# Fitting an antibody Fv to a BON domain protein

How can an antibody hold both the edges of β-strands and a glycine-rich tail? This site on a bacterial BON domain-containing protein offers backbone groups that need hydrogen-bond partners, with charged and nonpolar side chains scattered among them. Everything below, structures and outcomes alike, is a model's prediction, plausible but untested by experiment.

The target: MAVDDKLINVRVDQIFVRRGVDTTKLNYSTAKGSVTITGFLKGRSKTAEPKSNTDMKQIDYMIRKIPNVKGVVWNLQNWRKDGATWKKIMSAKEQFGEGG

The starting Fv: VH: QVQLQQSDAELVKPGASVKISCKASGYGSTKFPIHWVKQKPEQGLEWIGYIYISSGKTKYNEKFKGKATLTADKSSSTAYMQLNSLTSEDSAVYFCKMSFINYWGQGTTLTVSS VL: DIVMTQSQKFMSTSLGNRVSVTCKASQNVKLFLAWFQQKPGQSPKTLIYSGSNRYSGVPDRFTGSGSGTDFTLTINNVQSEDLAEYFCQQSKVAPLTFGGGTKLEIK

The predicted pose of the binder on its target:
Amino acid sequence: MAVDDKLINVRVDQIFVRRGVDTTKLNYSTAKGSVTITGFLKGRSKTAEPKSNTDMKQIDYMIRKIPNVKGVVWNLQNWRKDGATWKKIMSAKEQFGEGG
Amino acid sequence: QVQLQQSDAELVKPGASVKISCKASGYGSTKFPIHWVKQKPEQGLEWIGYIYISSGKTKYNEKFKGKATLTADKSSSTAYMQLNSLTSEDSAVYFCKMSFINYWGQGTTLTVSS
Amino acid sequence: DIVMTQSQKFMSTSLGNRVSVTCKASQNVKLFLAWFQQKPGQSPKTLIYSGSNRYSGVPDRFTGSGSGTDFTLTINNVQSEDLAEYFCQQSKVAPLTFGGGTKLEIK
């Protein structure tokens, strides 16, 4: 159980790193196959940053495809899922804020 | 899942100092800053400052500079807040809260009594 | 400092009703606004962040709206467990500041 969750976290990290996401702005943790992703989803560069509903769906799909993942919960400051559609609600240039 | 456990209630005399702890547990528990918040009955909530456990980087509300000192121990994933020169005005419940996480620490009640 | 104002300190309603708690910022905070619930004798819990985003596990009947300076927390189909105090907080500029709170009573 705990070993599977650790492996899931490693695979989630690899997905973000390979896509050029700035992982210093994210926390991801897994409990009993439920992956929770919190923070800001930002690219390490402007070209790497997820921009579209399609980008978000691809990332979500890749995470759900990890063995033993039972669900994915997103608590992102700069994105919102509105029904089946992802919408970016902060620009790439907006500051992190003061972290509330 | 990140969780925050605070130290027990304190009863102290005016002029003393106290050090309140906030232990963060769970994967990635040192990535986001820990905020400290003061709550007095009838006076609402006041932000004291934050600290990154990983680096020790801090930011303070100017109102609390000199009163509060924020430190951290990375190896134990624990943030600390020291309150100096205590007066009855420092009697309050103090919470720790990590950025972007929806749960707060359980609170630490400080009573300063002569 | 950015002053956060919740003009209603107390609100009373009945089960099943809809209530709206308002929060005004003295300066534009964009979407750096959160809503917290604090039940009697308990620590706060964040319900809404980034103006309108709901944390997982928070019931759908809680909705946040607004941006900039005017924000609203709407509670639909009020339940008995919603008896609490509700605070807004801005996190755009330090010092982080809170509204004065709105106590919801259910009668």
């Amino acid at each position: 159980m705990a070993v599977d969750d650790k492996l899931i976290n490693v695979r989630v990290d690899q997905i973000f790193v390979r896509r050029g996401v700035d992982t210093t702005k994210l926390n991801y943790s897994t409990a009993k196959g439920s992956v929770t992703i919190t923070g800001f989803l930002k690219g390490r560069s402007k070209t790497a940053e997820p921009k579209s509903n399609t980008d978000m769906k691809q990332i979500d799909y890749m995470i759900r495809k990890i063995p033993n993942v039972k669900g994915v919960v997103w608590n992102l400051q700069n994105w919102r899922k509105d029904g089946a559609t992802w919408k970016k609600i902060m620009s790439a240039k907006e500051q992190f804020g003061e972290g509330g | 899942q990140v969780q925050l456990q605070q130290s027990d209630a304190e009863l102290v005399k005016p002029g003393a100092s106290v050090k309140i702890s906030c232990k963060a547990s769970g994967y990635g528990s040192t990535k986001f800053p820990i905020h400290w918040v003061k709550q007095k009955p009838e006076q609402g909530l006041e932000w004291i400052g934050y600290i990154y456990i990983s680096s020790g980087k801090t930011k303070y509300n100017e109102k609390f500079k000199g009163k509060a000192t924020l430190t951290a121990d990375k190896s134990s994933s624990t943030a600390y807040m020291q309150l100096n020169s205590l007066t009855s005005e420092d009697s309050a419940v103090y919470f720790c809260k990590m950025s972007f996480i929806n749960y707060w620490g359980q609170g630490t009640t400080l009573t300063v009594s002569s | 400092d950015i002053v956060m104002t919740q003009s209603q300190k107390f609100m009373s309603t009945s089960l099943g009703n809809r209530v709206s708690v308002t929060c005004k910022a003295s300066q534009n905070v964009k979407l750096f606004l959160a809503w917290f619930q604090q039940k009697p004798g308990q620590s706060p819990k964040t319900l809404i962040y980034s103006g309108s985003n709901r944390y997982s596990g928070v019931p759908d009947r809680f909705t946040g709206s607004g941006s900039g300076t005017d924000f609203t927390l709407t509670i639909n189909n009020v339940q008995s467990e919603d008896l609490a105090e509700y605070f807004c907080q801005q996190s755009k500029v330090a010092p982080l500041t809170f509204g004065g709170g709105t106590k919801l009573e259910i009668k």

HC and LC mark the antibody's heavy and light chains, and residues with neither label belong to the target. Numbering runs sequentially along each chain, following no antibody scheme. Each round alters the incumbent, the best design so far, and is compared with it.

## 1. What do LC Asn53Gly and LC Tyr55Arg do?

LC Asn53, in CDR-L2, hydrogen-bonds to the backbone of Leu76 and Trp79 and rests against Arg80, while LC Tyr55 lies against Asn75. The pair is predicted to weaken binding greatly. No reliable complex emerges, but removing a polar side chain and an aromatic ring may leave this loop with too little grip.

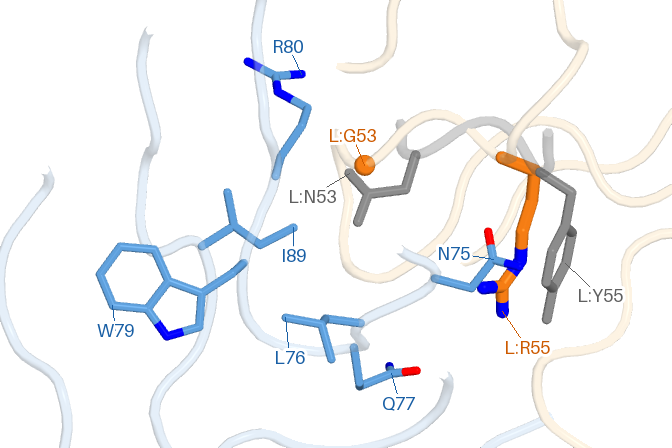
LC Asn53Gly and LC Tyr55Arg near Asn75, Leu76 and Arg80, with old side chains gray, new ones orange and target residues blue. These views use one predicted model apiece and draw its polar contacts as dashes; the description keeps to bonds found in a majority of the models.

## 2. How do LC Asn53Ser, LC Lys92Tyr and LC Leu96Pro fare?

LC Asn53 bonds to the target's backbone. In CDR-L3, LC Lys92 grazes Gly97 and Glu98, and LC Leu96 leans on Glu98. Together, the replacements are predicted to weaken binding sharply. LC Ser53 bonds to Arg80, LC Tyr92 meets Glu94 and LC Pro96 meets Phe96, while LC Ser50 loses a hydrogen bond to Gln77. Proline may reshape the loop that holds the tail, though its effect is not isolated.

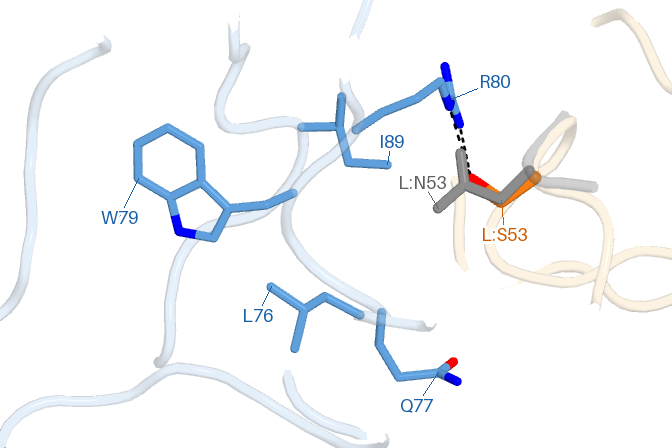
LC Asn53Ser beside Leu76, Trp79 and Arg80.

## 3. What comes of HC Ile101Thr with LC Lys92Tyr?

HC Ile101, in CDR-H3, only brushes Thr38, and LC Lys92 is similarly marginal at Gly97 and Glu98. This combination is predicted to strengthen binding, and both replacements enter the incumbent. The new residues remain peripheral, near Thr38 and Glu98 respectively, and HC Lys59 gains close contact with Glu98. Such small shifts do little to explain the gain.

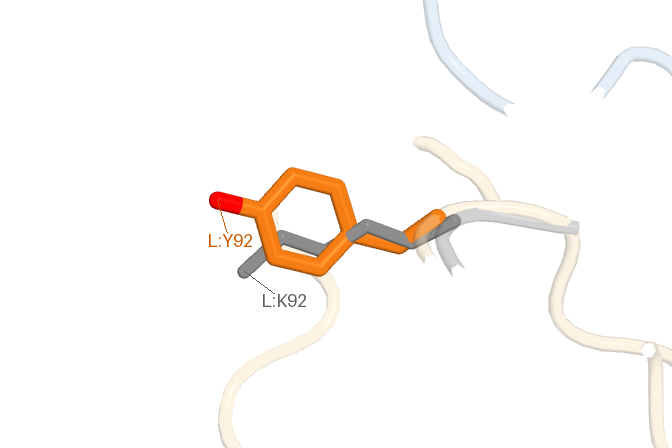
LC Lys92Tyr, with no target residue near enough to draw.

## 4. What about HC Phe32Val, HC His35Tyr and HC Ser99Asn?

HC Phe32, in CDR-H1, covers Lys25, Leu26, Asn27, Thr38 and Gly39. HC His35 bonds to the Gly99 backbone, and HC Ser99 skims Gly99 and Gly100. The three are predicted to weaken binding. HC Val32 no longer reaches Thr38 or Gly39, HC Tyr35 loses histidine's bond, and HC Lys31 trades its backbone bonds for other partners. These losses may outweigh the bonds HC Asn99 makes to the Glu98 and Gly100 backbone.

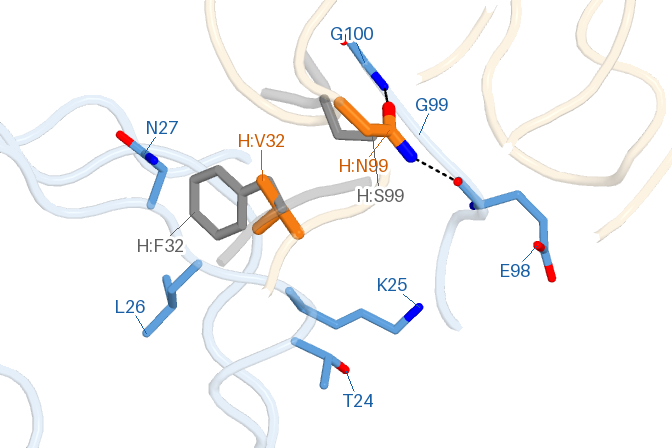
HC Phe32Val and HC Ser99Asn near Lys25 to Asn27 and Glu98 to Gly100, with the old binder overlaid on the new pose.

## 5. Where do HC Phe32Trp, HC Lys97Ser and HC Met98Ala lead?

HC Phe32 spans its patch around Leu26. In CDR-H3, HC Lys97 touches Gly100 and bonds to its backbone, while HC Met98 grazes Asn27 and Gly100. Here the change is predicted to weaken binding severely, and the model cannot place the variant with confidence. Tryptophan may crowd the patch, and serine is probably too short to replace lysine's hold on the tail.

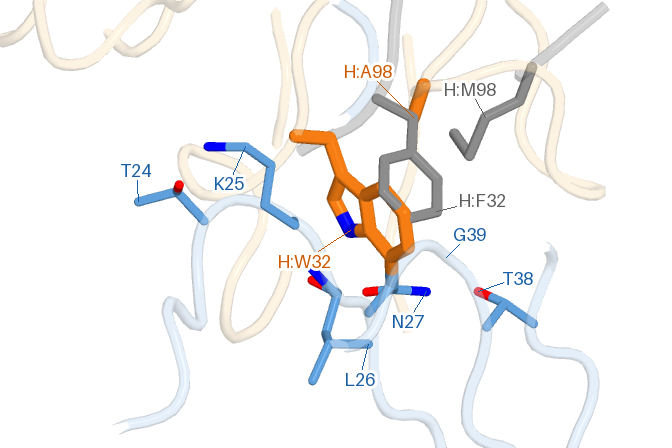
HC Phe32Trp and HC Met98Ala near Lys25, Leu26, Asn27 and Thr38.

## 6. How does the site take HC Lys97Ser, LC Leu31Arg and LC Tyr49Ile?

HC Lys97 holds Gly100, and LC Leu31, in CDR-L1, rests on Ile89. The framework residue LC Tyr49 lies along Asn75, Leu76 and Gln77, bonding to the Leu76 backbone. Replacing all three is predicted to weaken binding drastically. The pose is uncertain, but the set removes hydrogen-bonding groups and puts charge beside a nonpolar residue, and either could be costly.

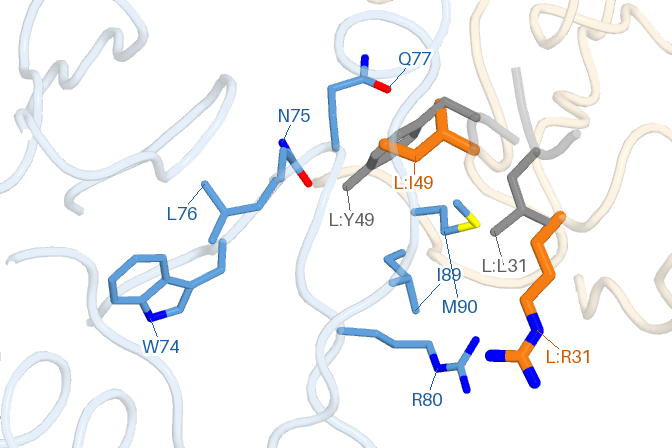
LC Tyr49Ile and LC Leu31Arg near Asn75, Leu76, Gln77 and Ile89.

## 7. What happens with LC Asn53Ser and LC Ser91Thr?

LC Asn53 bonds to the Leu76 and Trp79 backbone, and LC Ser91, in CDR-L3, sits against Gly99. Modest as they look, these replacements are predicted to weaken binding greatly. LC Ser53 bonds to Arg80 instead, and LC Thr91 just brushes Phe96. The tail may sit poorly in this combination, but the contacts hardly account for so large a loss.

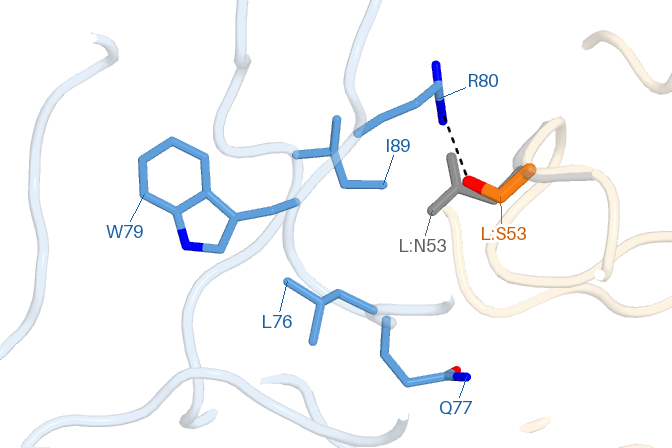
LC Asn53Ser with Leu76, Gln77, Trp79 and Arg80.

## 8. What follows from HC Tyr27Arg and HC Phe100Thr?

HC Tyr27, in CDR-H1, contacts Met1, Asn9 and Tyr28, while HC Phe100, in CDR-H3, nestles among Phe40, Gln77 and Gly99. The exchange is predicted to weaken binding sharply, leaving no dependable pose. Both rings offer broad surfaces that a flexible arginine and a small threonine probably cannot reproduce.

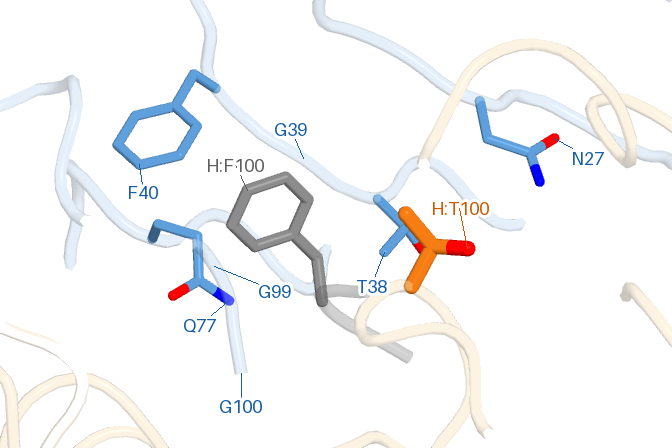
HC Phe100Thr near Phe40, Gln77 and Gly99, with the variant overlaid on the earlier pose.

## 9. How do LC Leu31Lys and LC Val93Ala compare?

LC Leu31 touches Ile89, and LC Val93, in CDR-L3, has only glancing contact with Glu98. This pair is predicted to weaken binding by a wide margin. No trustworthy structure results. As in round 6, a positive charge beside Ile89 may be unwelcome, though neither round tests it alone.

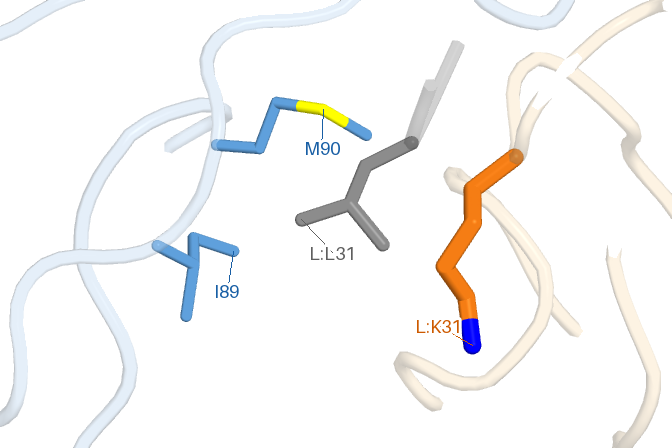
LC Leu31Lys beside Ile89 and Met90.

## 10. What is the effect of HC Phe32Leu with LC Asn53Ser?

HC Phe32 covers Lys25 to Asn27 plus Thr38 and Gly39, and LC Asn53 bonds to the Leu76 and Trp79 backbone. The two are predicted to strengthen binding and are carried forward. HC Leu32 keeps Lys25 and Leu26, HC Thr101 settles against Thr38, and both LC Ser53 and the LC Ser50 backbone bond to Arg80. HC Lys59 loses its close contact with Glu98. Leucine may let the chains seat better, since the same serine accompanies large losses in rounds 2 and 7.

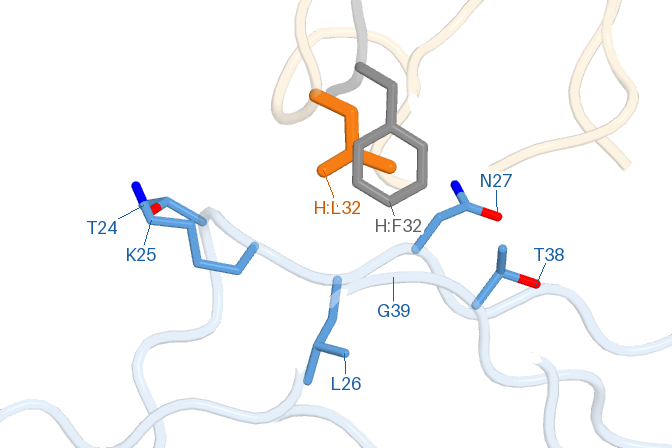
HC Phe32Leu near Lys25, Leu26, Asn27 and Thr38.

## 11. What do HC Tyr52Lys, HC Ser54Gly and LC Ser91Thr bring?

In CDR-H2, HC Tyr52 skims Lys25 and HC Ser54 has no lasting contact. LC Ser91 lies against Gly99. The trio is predicted to strengthen binding and joins the incumbent. HC Lys52 grazes Gly100 and HC Gly54 stays clear, while LC Thr91 meets Glu98 and bonds backbone to backbone with Gly97. HC Lys97 gains a salt bridge to Glu98, and HC Pro33 and HC Tyr50 close on Gly99. A better-seated tail is the likely reason, and round 7 suggests the threonine depends on its surroundings.

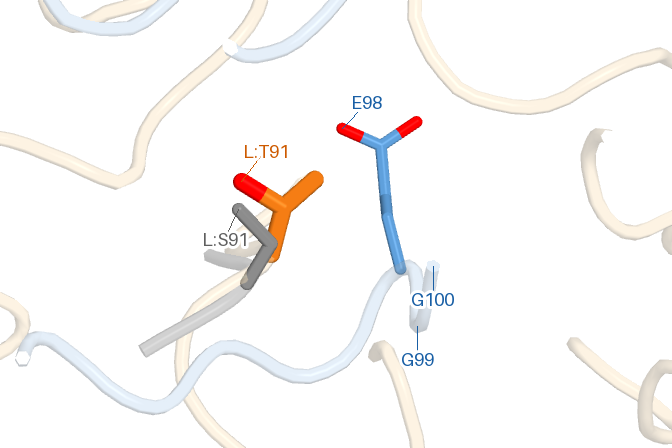
LC Ser91Thr beside Glu98, Gly99 and Gly100.

## 12. How do HC Phe100His and LC Ser52Trp play out?

HC Phe100 now contacts Gly39, Phe40, Gln77, Phe96 and Glu98, also bonding to Glu98 through its backbone. LC Ser52, in CDR-L2, bonds to Arg80. Changing both is predicted to weaken binding severely, and the arrangement becomes uncertain. Histidine may be too polar between the target's phenylalanines, and tryptophan swaps a small hydroxyl partner for bulk.

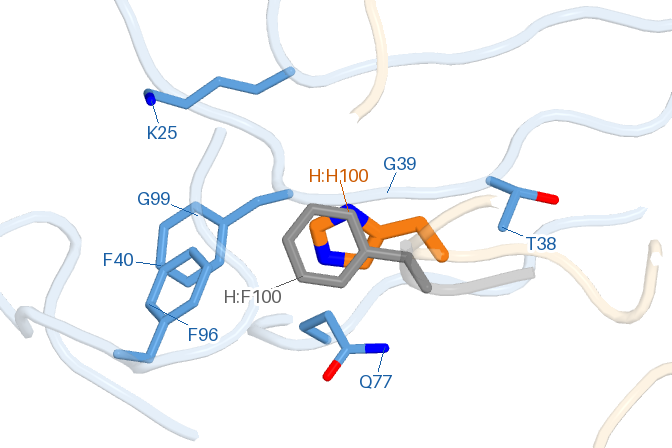
HC Phe100His near Phe40, Gln77 and Phe96, with the variant overlaid on the earlier pose.

## 13. What results from HC Tyr50Arg and LC Tyr49Ile?

HC Tyr50, in CDR-H2, rests on Gly99, and LC Tyr49 runs along Asn75 to Gln77, bonding to the Leu76 backbone. These replacements are predicted to weaken binding. HC Arg50 finds the Gly100 backbone, but LC Ile49 retains only Gln77. HC Phe100 also loses Phe96, and LC Lys30 loses its salt bridge to Glu94. The new contacts apparently fail to make up the difference.

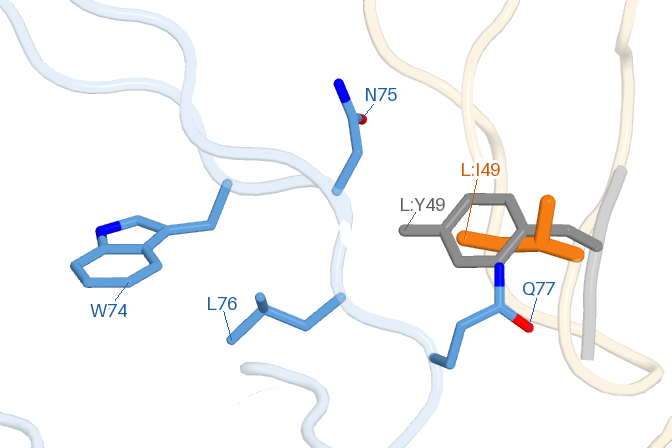
LC Tyr49Ile beside Asn75, Leu76 and Gln77.

## 14. What do HC Leu32Tyr and HC Lys52Asn change?

HC Leu32 sits against Lys25 and Leu26, and HC Lys52 lightly touches Gly100. Their replacement is predicted to weaken binding greatly, with no credible pose to inspect. Tyrosine, like tryptophan earlier, may be too large here, although losing a positive charge near the acidic tail could also matter.

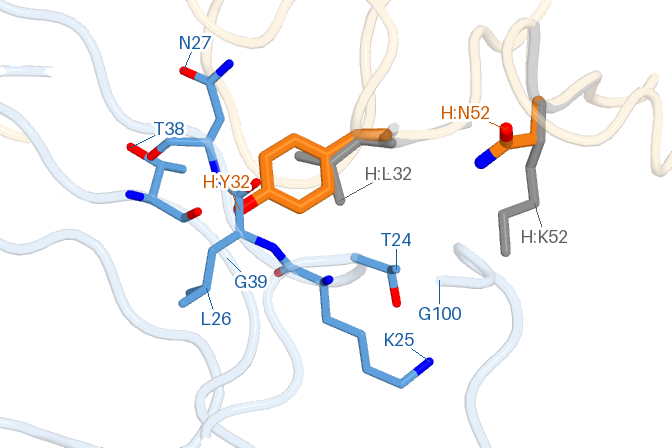
HC Leu32Tyr and HC Lys52Asn near Lys25, Leu26 and Gly100, with the variant overlaid on the earlier pose.

## 15. How does the complex respond to LC Tyr55Arg and LC Thr91Asn?

LC Tyr55 lies against Asn75, while LC Thr91 contacts Glu98 and pairs with the Gly97 backbone. The combination is predicted to weaken binding sharply, and the model finds no convincing placement. The same arginine appears in round 1, hinting that Asn75 prefers a ring, but asparagine may also unsettle the tail.

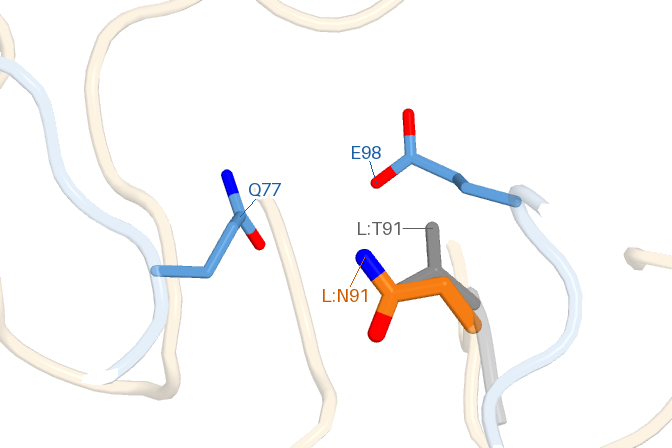
LC Thr91Asn near Gln77 and Glu98, with the variant overlaid on the earlier pose.

## Which design comes out best?

The round 11 design is predicted to bind far more strongly than the start, with a confidently modelled interface. It carries HC Phe32Leu, HC Tyr52Lys, HC Ser54Gly, HC Ile101Thr, LC Asn53Ser, LC Ser91Thr and LC Lys92Tyr.

Its sequence: VH: QVQLQQSDAELVKPGASVKISCKASGYGSTKLPIHWVKQKPEQGLEWIGYIKIGSGKTKYNEKFKGKATLTADKSSSTAYMQLNSLTSEDSAVYFCKMSFTNYWGQGTTLTVSS VL: DIVMTQSQKFMSTSLGNRVSVTCKASQNVKLFLAWFQQKPGQSPKTLIYSGSSRYSGVPDRFTGSGSGTDFTLTINNVQSEDLAEYFCQQTYVAPLTFGGGTKLEIK

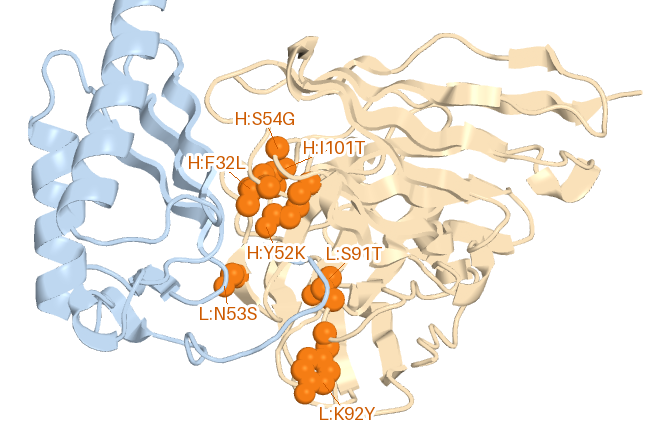
The final complex, with the target pale blue, the binder pale orange and side chains that differ from the start as orange spheres.

## What does this target want?

Every round combines replacements, so single-position preferences are inferences. At the tail, the predictions favor a long cation, HC Lys97, facing Glu98. HC His35 and HC Ser99 supply hydrogen bonds to the Glu98 backbone, and the backbones of LC Thr91 and LC Tyr92 pair with Gly97.

Around the strands they favor aromatic rings: HC Phe100 between Phe40 and Phe96, HC Tyr27 against Tyr28 and the neighboring helix, and LC Tyr49 and LC Tyr55 by Asn75. A medium nonpolar side chain, HC Leu32, suits Lys25 and Leu26, while small hydroxyl residues, LC Ser52 and LC Ser53, partner Arg80.

The predictions argue against giving up those rings, shortening HC Lys97, enlarging HC position 32 beyond phenylalanine, or putting positive charge at LC position 31. They also favor judging replacements in context, since LC Ser53 and LC Thr91 fare badly together in one setting yet both belong to the best design.